Side-chain replacements in a nanobody against acyl-coenzyme A thioesterase 13

The target was acyl-coenzyme A thioesterase 13 from Cucujiformia: MSFGRTASQLNNYVKATKAFEKVLEKVTIISLEDGNCTAEMKVSKEHTNPLGGLHGGFSATLVDSISSFALVSHKNGAIPSVSVDIHITYLKGAKLDDEITIDARTIKTGKSLAFLEVLIKNKSTGELLVKGNHTKFFMHNI

The starting nanobody, numbered sequentially along its chain, was: QVQLVESGGGLVQAEGSLRLSCLVSGDLSNVFSIGWYRQAPGKQREFVARIVRDVLTFYADSVRGRFTISKDNSKKTLYLQMGSLQPEDTAVYYCRLVKLRSYWGQGTQVTVSS

A model of the two together, with the target as the first chain:
């Protein structure tokens, strides 16, 4: 099941929260398991920059948040973590009403660090729009 | 300081059910996750189920569909409803709460007879 209970729980959280993740309220989490998170969104006006394209800062927020959700679904994801760096490569824009996919994967976890990758693509064409790399530090000291 | 006390373990026949409880006391601010782990004789402690950020539930593959994790914030109690129990579920079950560090309970024994 790619759209299970945990993905539904996350969708409900994002729509109901008053915290910063509220900006993701139009994102639909499709699957969340085993260190991976896939999501989709239709670009709305609030996600656009002044030139009418998908805002680079919002893309960065997708990279940050969706990969963080991916990590908490990993077997080592019961431990809180914070970002060390986020590296984003903007390859192509999207525009109002485009549908995008966000595919986040946990590439590796060690004792102290997790390495995550995010690909944002145009849903209809499959074209890569944004590539992100996210390094997180586990805050757990036993 | 956080303290965790498990209860509800015991002996049950295969295909039976049990509900484990974990009473939580102390400073509960900024809890990241709370969950259940188990350790069978001669085996490593393994993940069973957890709730992350008070919202997201995750299960080990071996228990998915048979166990349900839940909590009651007013009673400060975490639950594990275990159904369709099998002999391989026999273990000591531990409650774990994670903030910036992990806190563990003393464990409760679950024994499933064939």
């Amino acid at each position: 099941m790619s759209f299970g209970r945990t993905a539904s729980q996350l969708n409900n959280y994002v729509k109901a929260t008053k915290a910063f993740e509220k900006v993701l309220e139009k994102v639909t989490i499709i699957s969340l398991e085993d260190g991976n998170c896939t999501a989709e969104m239709k670009v709305s006006k609030e996600h656009t920059n002044p030139l009418g394209g998908l805002h680079g800062g919002f893309s960065a927020t997708l990279v940050d948040s969706i990969s963080s959700f991916a990590l908490v679904s990993h077997k080592n994801g019961a431990i809180p973590s914070v970002s060390v760096d986020i590296h984003i490569t903007y390859l192509k824009g999207a525009k109002l009403d485009d549908e995008i996919t966000i595919d986040a994967r946990t590439i590796k976890t060690g004792k102290s660090l997790a390495f995550l990758e995010v690909l944002i693509k145009n849903k209809s064409t499959g074209e890569l729009l944004v590539k992100g790399n996210h390094t997180k530090f586990f805050m757990h000291n036993i | 300081q956080v303290q965790l006390v498990e209860s509800g373990g015991g002996l049950v026949q295969a295909e039976g059910s049990l509900r484990l409880s974990c009473l939580v006391s102390g400073d509960l601010s900024n809890v990241f996750s709370i969950g259940w782990y188990r350790q069978a004789p001669g085996k490593q402690r393994e993940f069973v189920a957890r709730i992350v950020r008070d919202v997201l539930t995750f299960y080990a593959d071996s228990v998915r569909g048979r166990f349900t994790i839940s909590k009651d914030n007013s009673k400060k109690t975490l639950y594990l409803q275990m159904g369709s129990l099998q002999p391989e579920d026999t273990a000591v079950y531990y409650c774990r709460l994670v903030k910036l560090r992990s806190y563990w309970g003393q464990g409760t024994q679950v024994t499933v007879s064939s």

All structures and effects of sequence changes were inferred from computational predictions, not measured.

The first mutant carried F58L in the binder's CDR2, where phenylalanine had packed against target T6, L32, V72 and S73. Assessed against the target, it showed a large predicted loss in affinity relative to the starting design, which remained the template, meaning the best design so far. Leucine kept T6 and S73 but lost L32 and V72, suggesting that it could not span the surface covered by the flat ring.

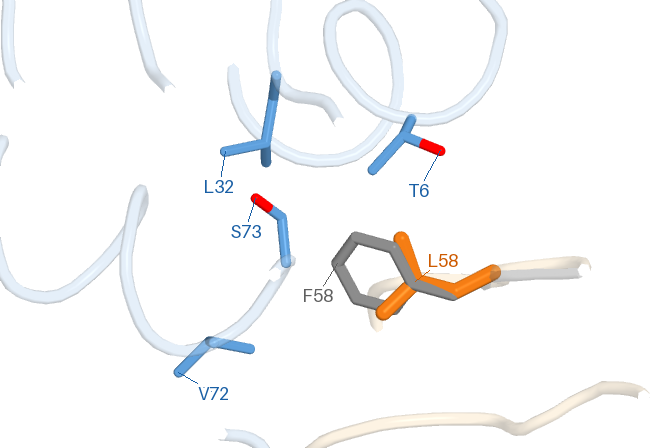
F58L beside target T6, L32, V72 and S73, with the old side chain gray, the new one orange and target residues blue. Here and below, any dashes link polar atoms that lie close in one sampled model; the text counts only contacts that most of the models share.

The replacement T57D changed a CDR2 threonine whose backbone hydrogen-bonded to target T6 and Q9, and whose side chain bonded to and packed against Q9. It was predicted to hurt binding badly. The binder shifted, and aspartate made no lasting target contact. A charged group may have been a poor substitute for a compact, neutral one against this helix.

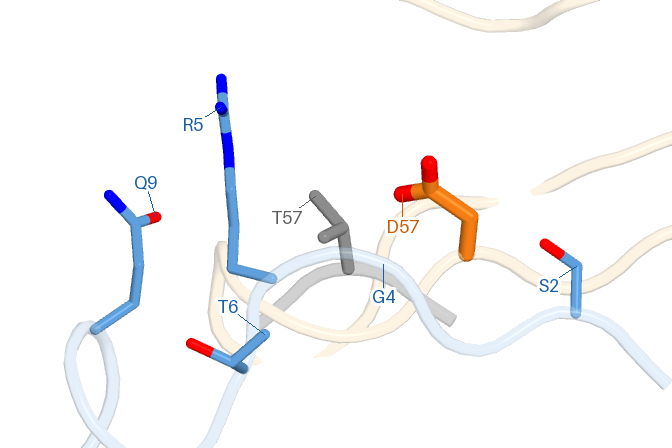
T57D with target S2, G4, R5, T6 and Q9.

In CDR3, S102A removed the hydroxyl from a serine that lay against target H140 and hydrogen-bonded to it through both backbone and side chain. This binder was modelled as far weaker than the template. It sat differently, with alanine only grazing target I142, so the hydroxyl had probably helped to position the loop.

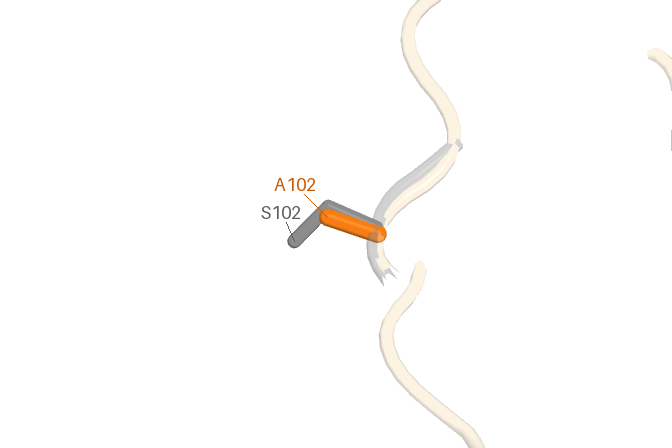
S102A, with the old binder superposed on the new pose and no target residue near enough to draw.

F58T put a small, polar side chain in place of the binder's ring on target T6, L32, V72 and S73. Predicted affinity stood far below the template's. The complex could not be modelled reliably, but threonine plausibly offered too little nonpolar surface.

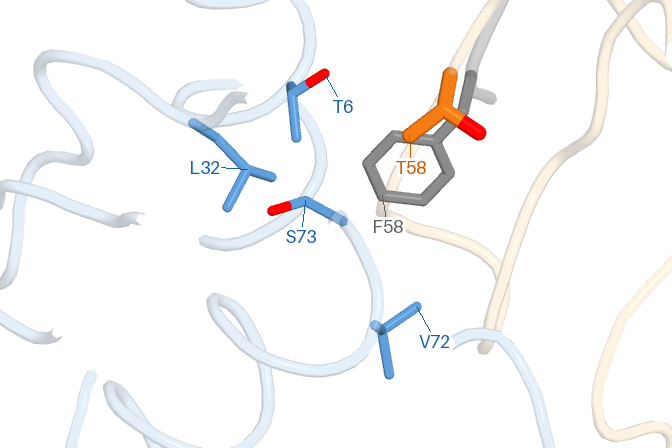
F58T with target T6, L32, V72 and S73.

S102Q exchanged the binder's serine at target H140 for a longer polar residue. In its presence, computed binding appeared greatly diminished, and no dependable arrangement emerged. Taken with alanine, this suggested that the site needed a hydrogen-bonding group on a short side chain.

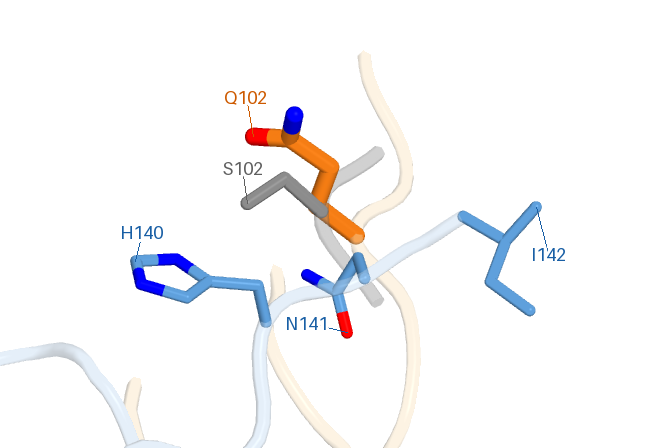
S102Q with target H140, N141 and I142.

F32I replaced a CDR1 phenylalanine that rested on the target loop residues A78, I79 and P80. The prediction was a large loss in affinity. The binder's placement was too uncertain to read contacts from. Aromatic rings often stack well on proline, and branched isoleucine may have been unable to imitate that fit.

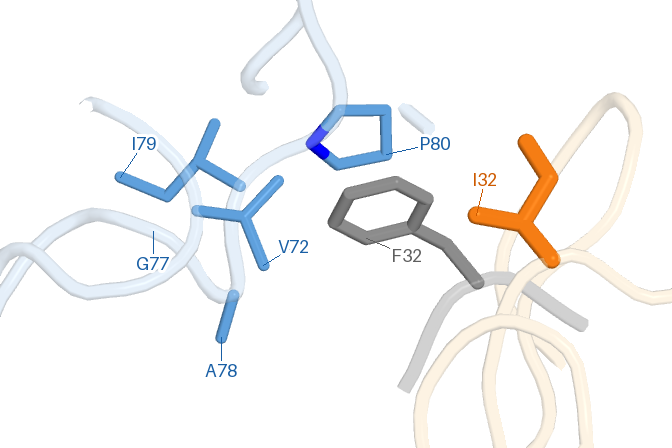
F32I with target V72, G77, A78, I79 and P80.

F58E introduced a negative charge where the binder's phenylalanine met target T6, L32, V72 and S73. It seemed, in the prediction, to harm binding severely. No trustworthy pose was found. Stripping water from a carboxylate on a largely nonpolar patch would be costly, adding to the loss of the ring.

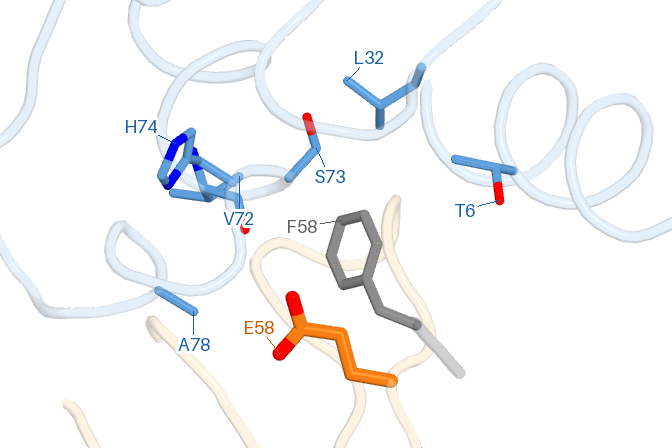
F58E with target T6, L32, V72, S73, H74 and A78.

R96N shortened and neutralized a CDR3 arginine that only brushed target A78, I79, H140 and I142. The mutant was predicted to bind about as well as the template, and it was not carried forward. Asparagine had no persistent target contact, while binder R101 gained packing on target N141 and binder S33 lost its packing on target A78. The arginine was apparently dispensable.

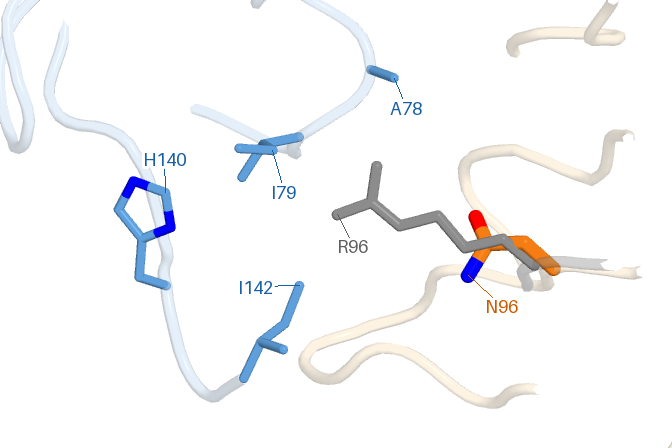
R96N with target A78, I79, H140 and I142.

F58Y added a hydroxyl to the binder's ring on target T6, L32, V72 and S73. Computed affinity fell far below that of the template. The binder moved, and tyrosine now hydrogen-bonded to the backbone of target V72 and S73 and packed on A78. Binder S33 lost its hold on target A78. Satisfying the hydroxyl seemingly came at the expense of the original fit, so being aromatic was not enough.

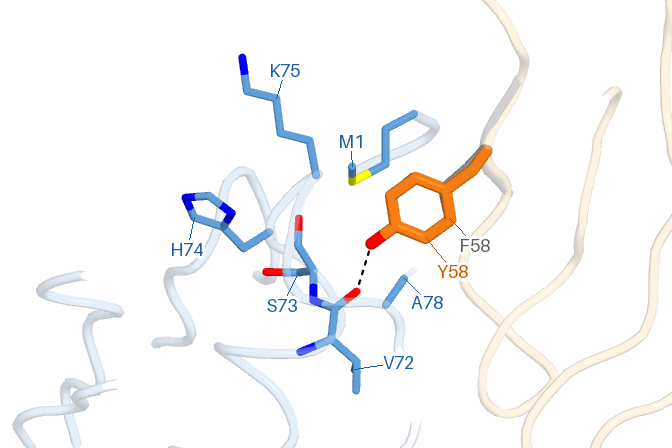
F58Y, with the old binder superposed on the new pose, beside target M1, V72, S73, H74, K75 and A78.

R96S placed serine at the binder position where arginine skimmed target A78, I79, H140 and I142. Predicted binding appeared enhanced, and this mutant became the template. Serine made no consistent target contact, and binder V55 stopped packing on target Q9, so the contacts did not explain the gain. Since asparagine had been neutral, removing the charge was not sufficient; serine's smaller size may have mattered.

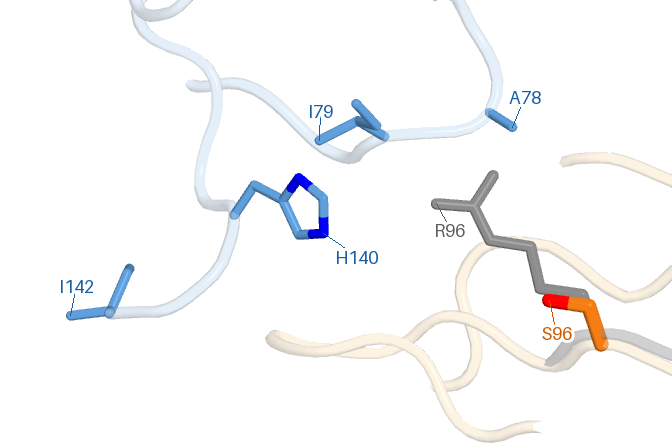
R96S with target A78, I79, H140 and I142.

F58L was then made on the R96S template, where the phenylalanine touched target T6, V72 and S73. The modelled result was a large drop in affinity. Leucine again kept only T6 and S73, and binder D61 came close to the like-charged target D34. Binder L56 picked up target L32, but this evidently did not make up for the missing ring.

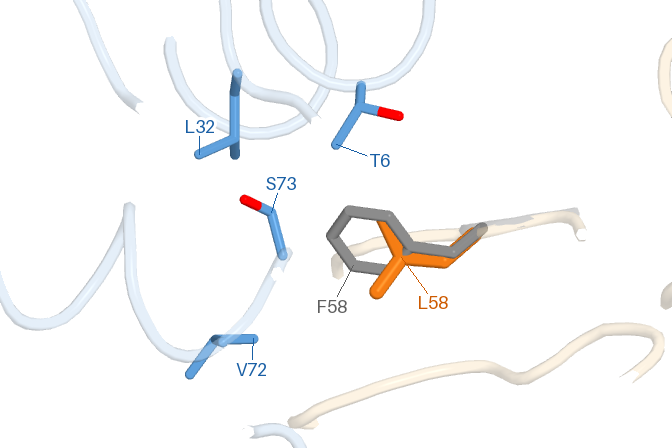
F58L in the R96S background, with target T6, L32, V72 and S73.

L56F enlarged a CDR2 leucine that nestled against T6, Q9 and L10 of the target's first helix. It was expected to hurt binding greatly, and the modelling settled on no reliable pose. A rigid ring may have been too bulky for the space that leucine occupied.

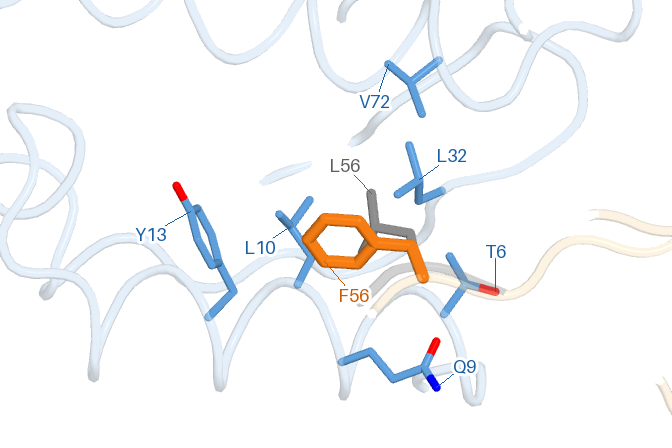
L56F with target T6, Q9, L10, Y13, L32 and V72.

T57E placed a long acidic side chain where the binder's threonine bonded to target T6 and Q9. This binder came out far weaker than the template in the prediction. Glutamate formed a salt bridge with target R5 and kept the backbone bonds, but the side-chain bond to Q9 disappeared. So did the bonds from binder S33 and R50 to the backbone of target A78 and V72. A probably exposed salt bridge seemed not to repay these disturbances.

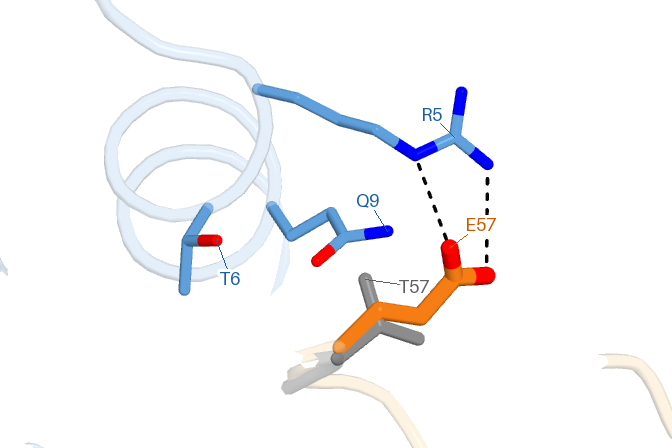
T57E with target R5, T6 and Q9.

T57D, now on the R96S template, replaced the same threonine at target T6 and Q9 with the shorter acid. Predicted affinity stood below the template's, though the drop was smaller than with glutamate. Aspartate bridged to target R5 and preserved the threonine's contacts, while binder R50 and F58 both lost target V72. The local contacts did not account for the decline, but all the acidic mutants here pointed to a preference for neutral threonine.

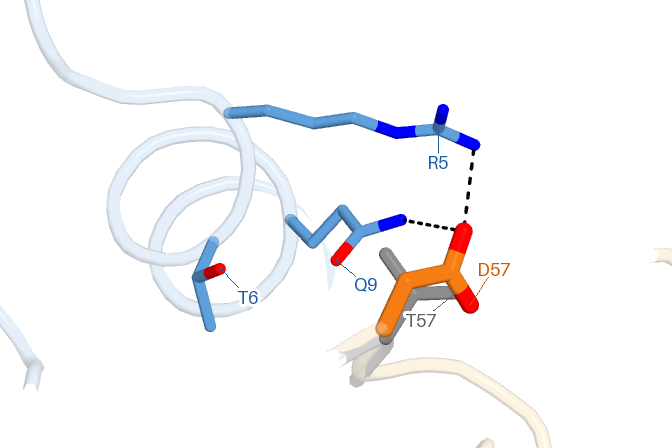
T57D in the R96S background, with target R5, T6 and Q9.

V98F enlarged a CDR3 valine that lay just within reach of target A78, I79 and P80. Modelled binding appeared essentially unaffected, and the template was kept. The ring packed on target I79, P80 and H140, and binder L100 gained a backbone bond to target I142. However, binder D61 approached target D34, and that repulsion may have offset the added contact.

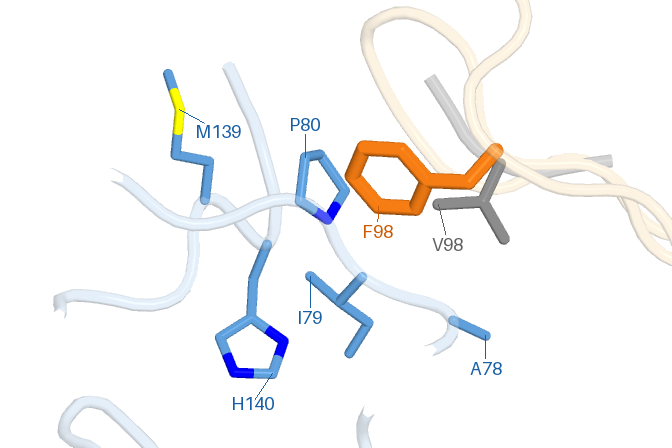
V98F with target A78, I79, P80, M139 and H140.

R50S truncated a CDR2 arginine that hydrogen-bonded to the backbone of target V72 and H74 and packed on A78. The mutant showed a large computed loss in affinity, with no well-defined placement on the target. Serine was presumably too short to reach the end of that target helix or to cover A78.

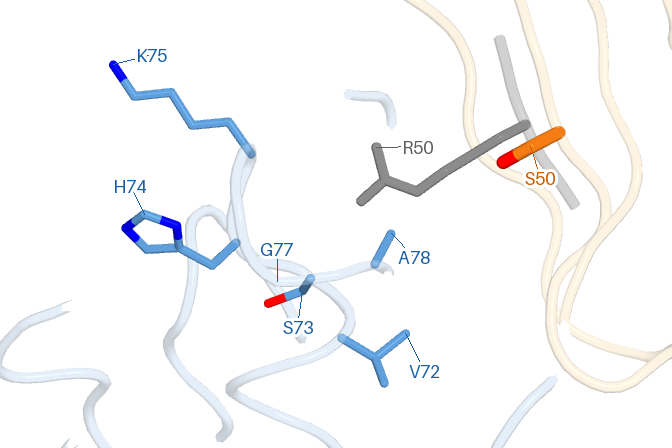
R50S with target V72, S73, H74, K75, G77 and A78.

S33T added a methyl group to a CDR1 serine that packed on target A78 and hydrogen-bonded to its backbone. It was predicted to help binding and was adopted as the template. Threonine kept the hydrogen bond, though not the packing. Neighbouring binder F32 gained target V72, while binder R50 and F58 lost it. The branched side chain may have steadied CDR1, but the contacts alone gave no clear explanation.

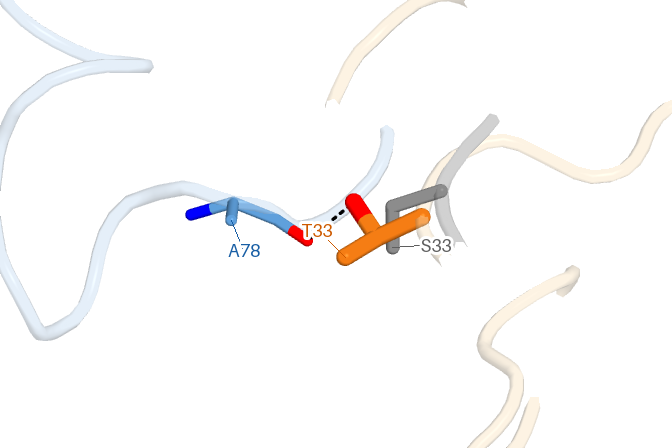
S33T with target A78.

The best design overall combined S33T and R96S, and was predicted to bind far better than the starting nanobody, with a confidently modelled interface: QVQLVESGGGLVQAEGSLRLSCLVSGDLSNVFTIGWYRQAPGKQREFVARIVRDVLTFYADSVRGRFTISKDNSKKTLYLQMGSLQPEDTAVYYCSLVKLRSYWGQGTQVTVSS

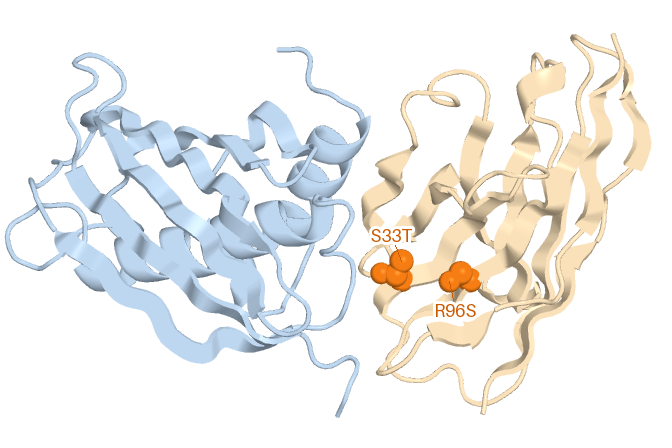
The final complex, with the target pale blue, the binder pale orange and the side chains that differ from the start as orange spheres.

The predictions favored keeping CDR2 closely fitted to the target's helices: leucine at binder position 56 against target T6, Q9 and L10, neutral threonine at 57 bonded to target T6 and Q9, and phenylalanine at 58 on target T6, L32 and S73. Around target A78, they favored the binder's aromatic F32, hydrogen-bonding T33 and long R50. The final model also paired binder R53 with target E21 in a salt bridge and packed binder V52 on target V72 and A78 and binder L100 on target M139, although those positions were never varied. In CDR3, serine was preferred at 96 and 102, even though neither made a steady contact in the final model.

The predictions disfavored smaller or more polar residues at binder position 58, acids at 57, a ring at 56, isoleucine at 32, serine at 50, and alanine or glutamine at 102. Extra bulk at 98 brought no predicted benefit. Small replacements that preserved the existing fit did better than those that added a salt bridge or new hydrogen bonds.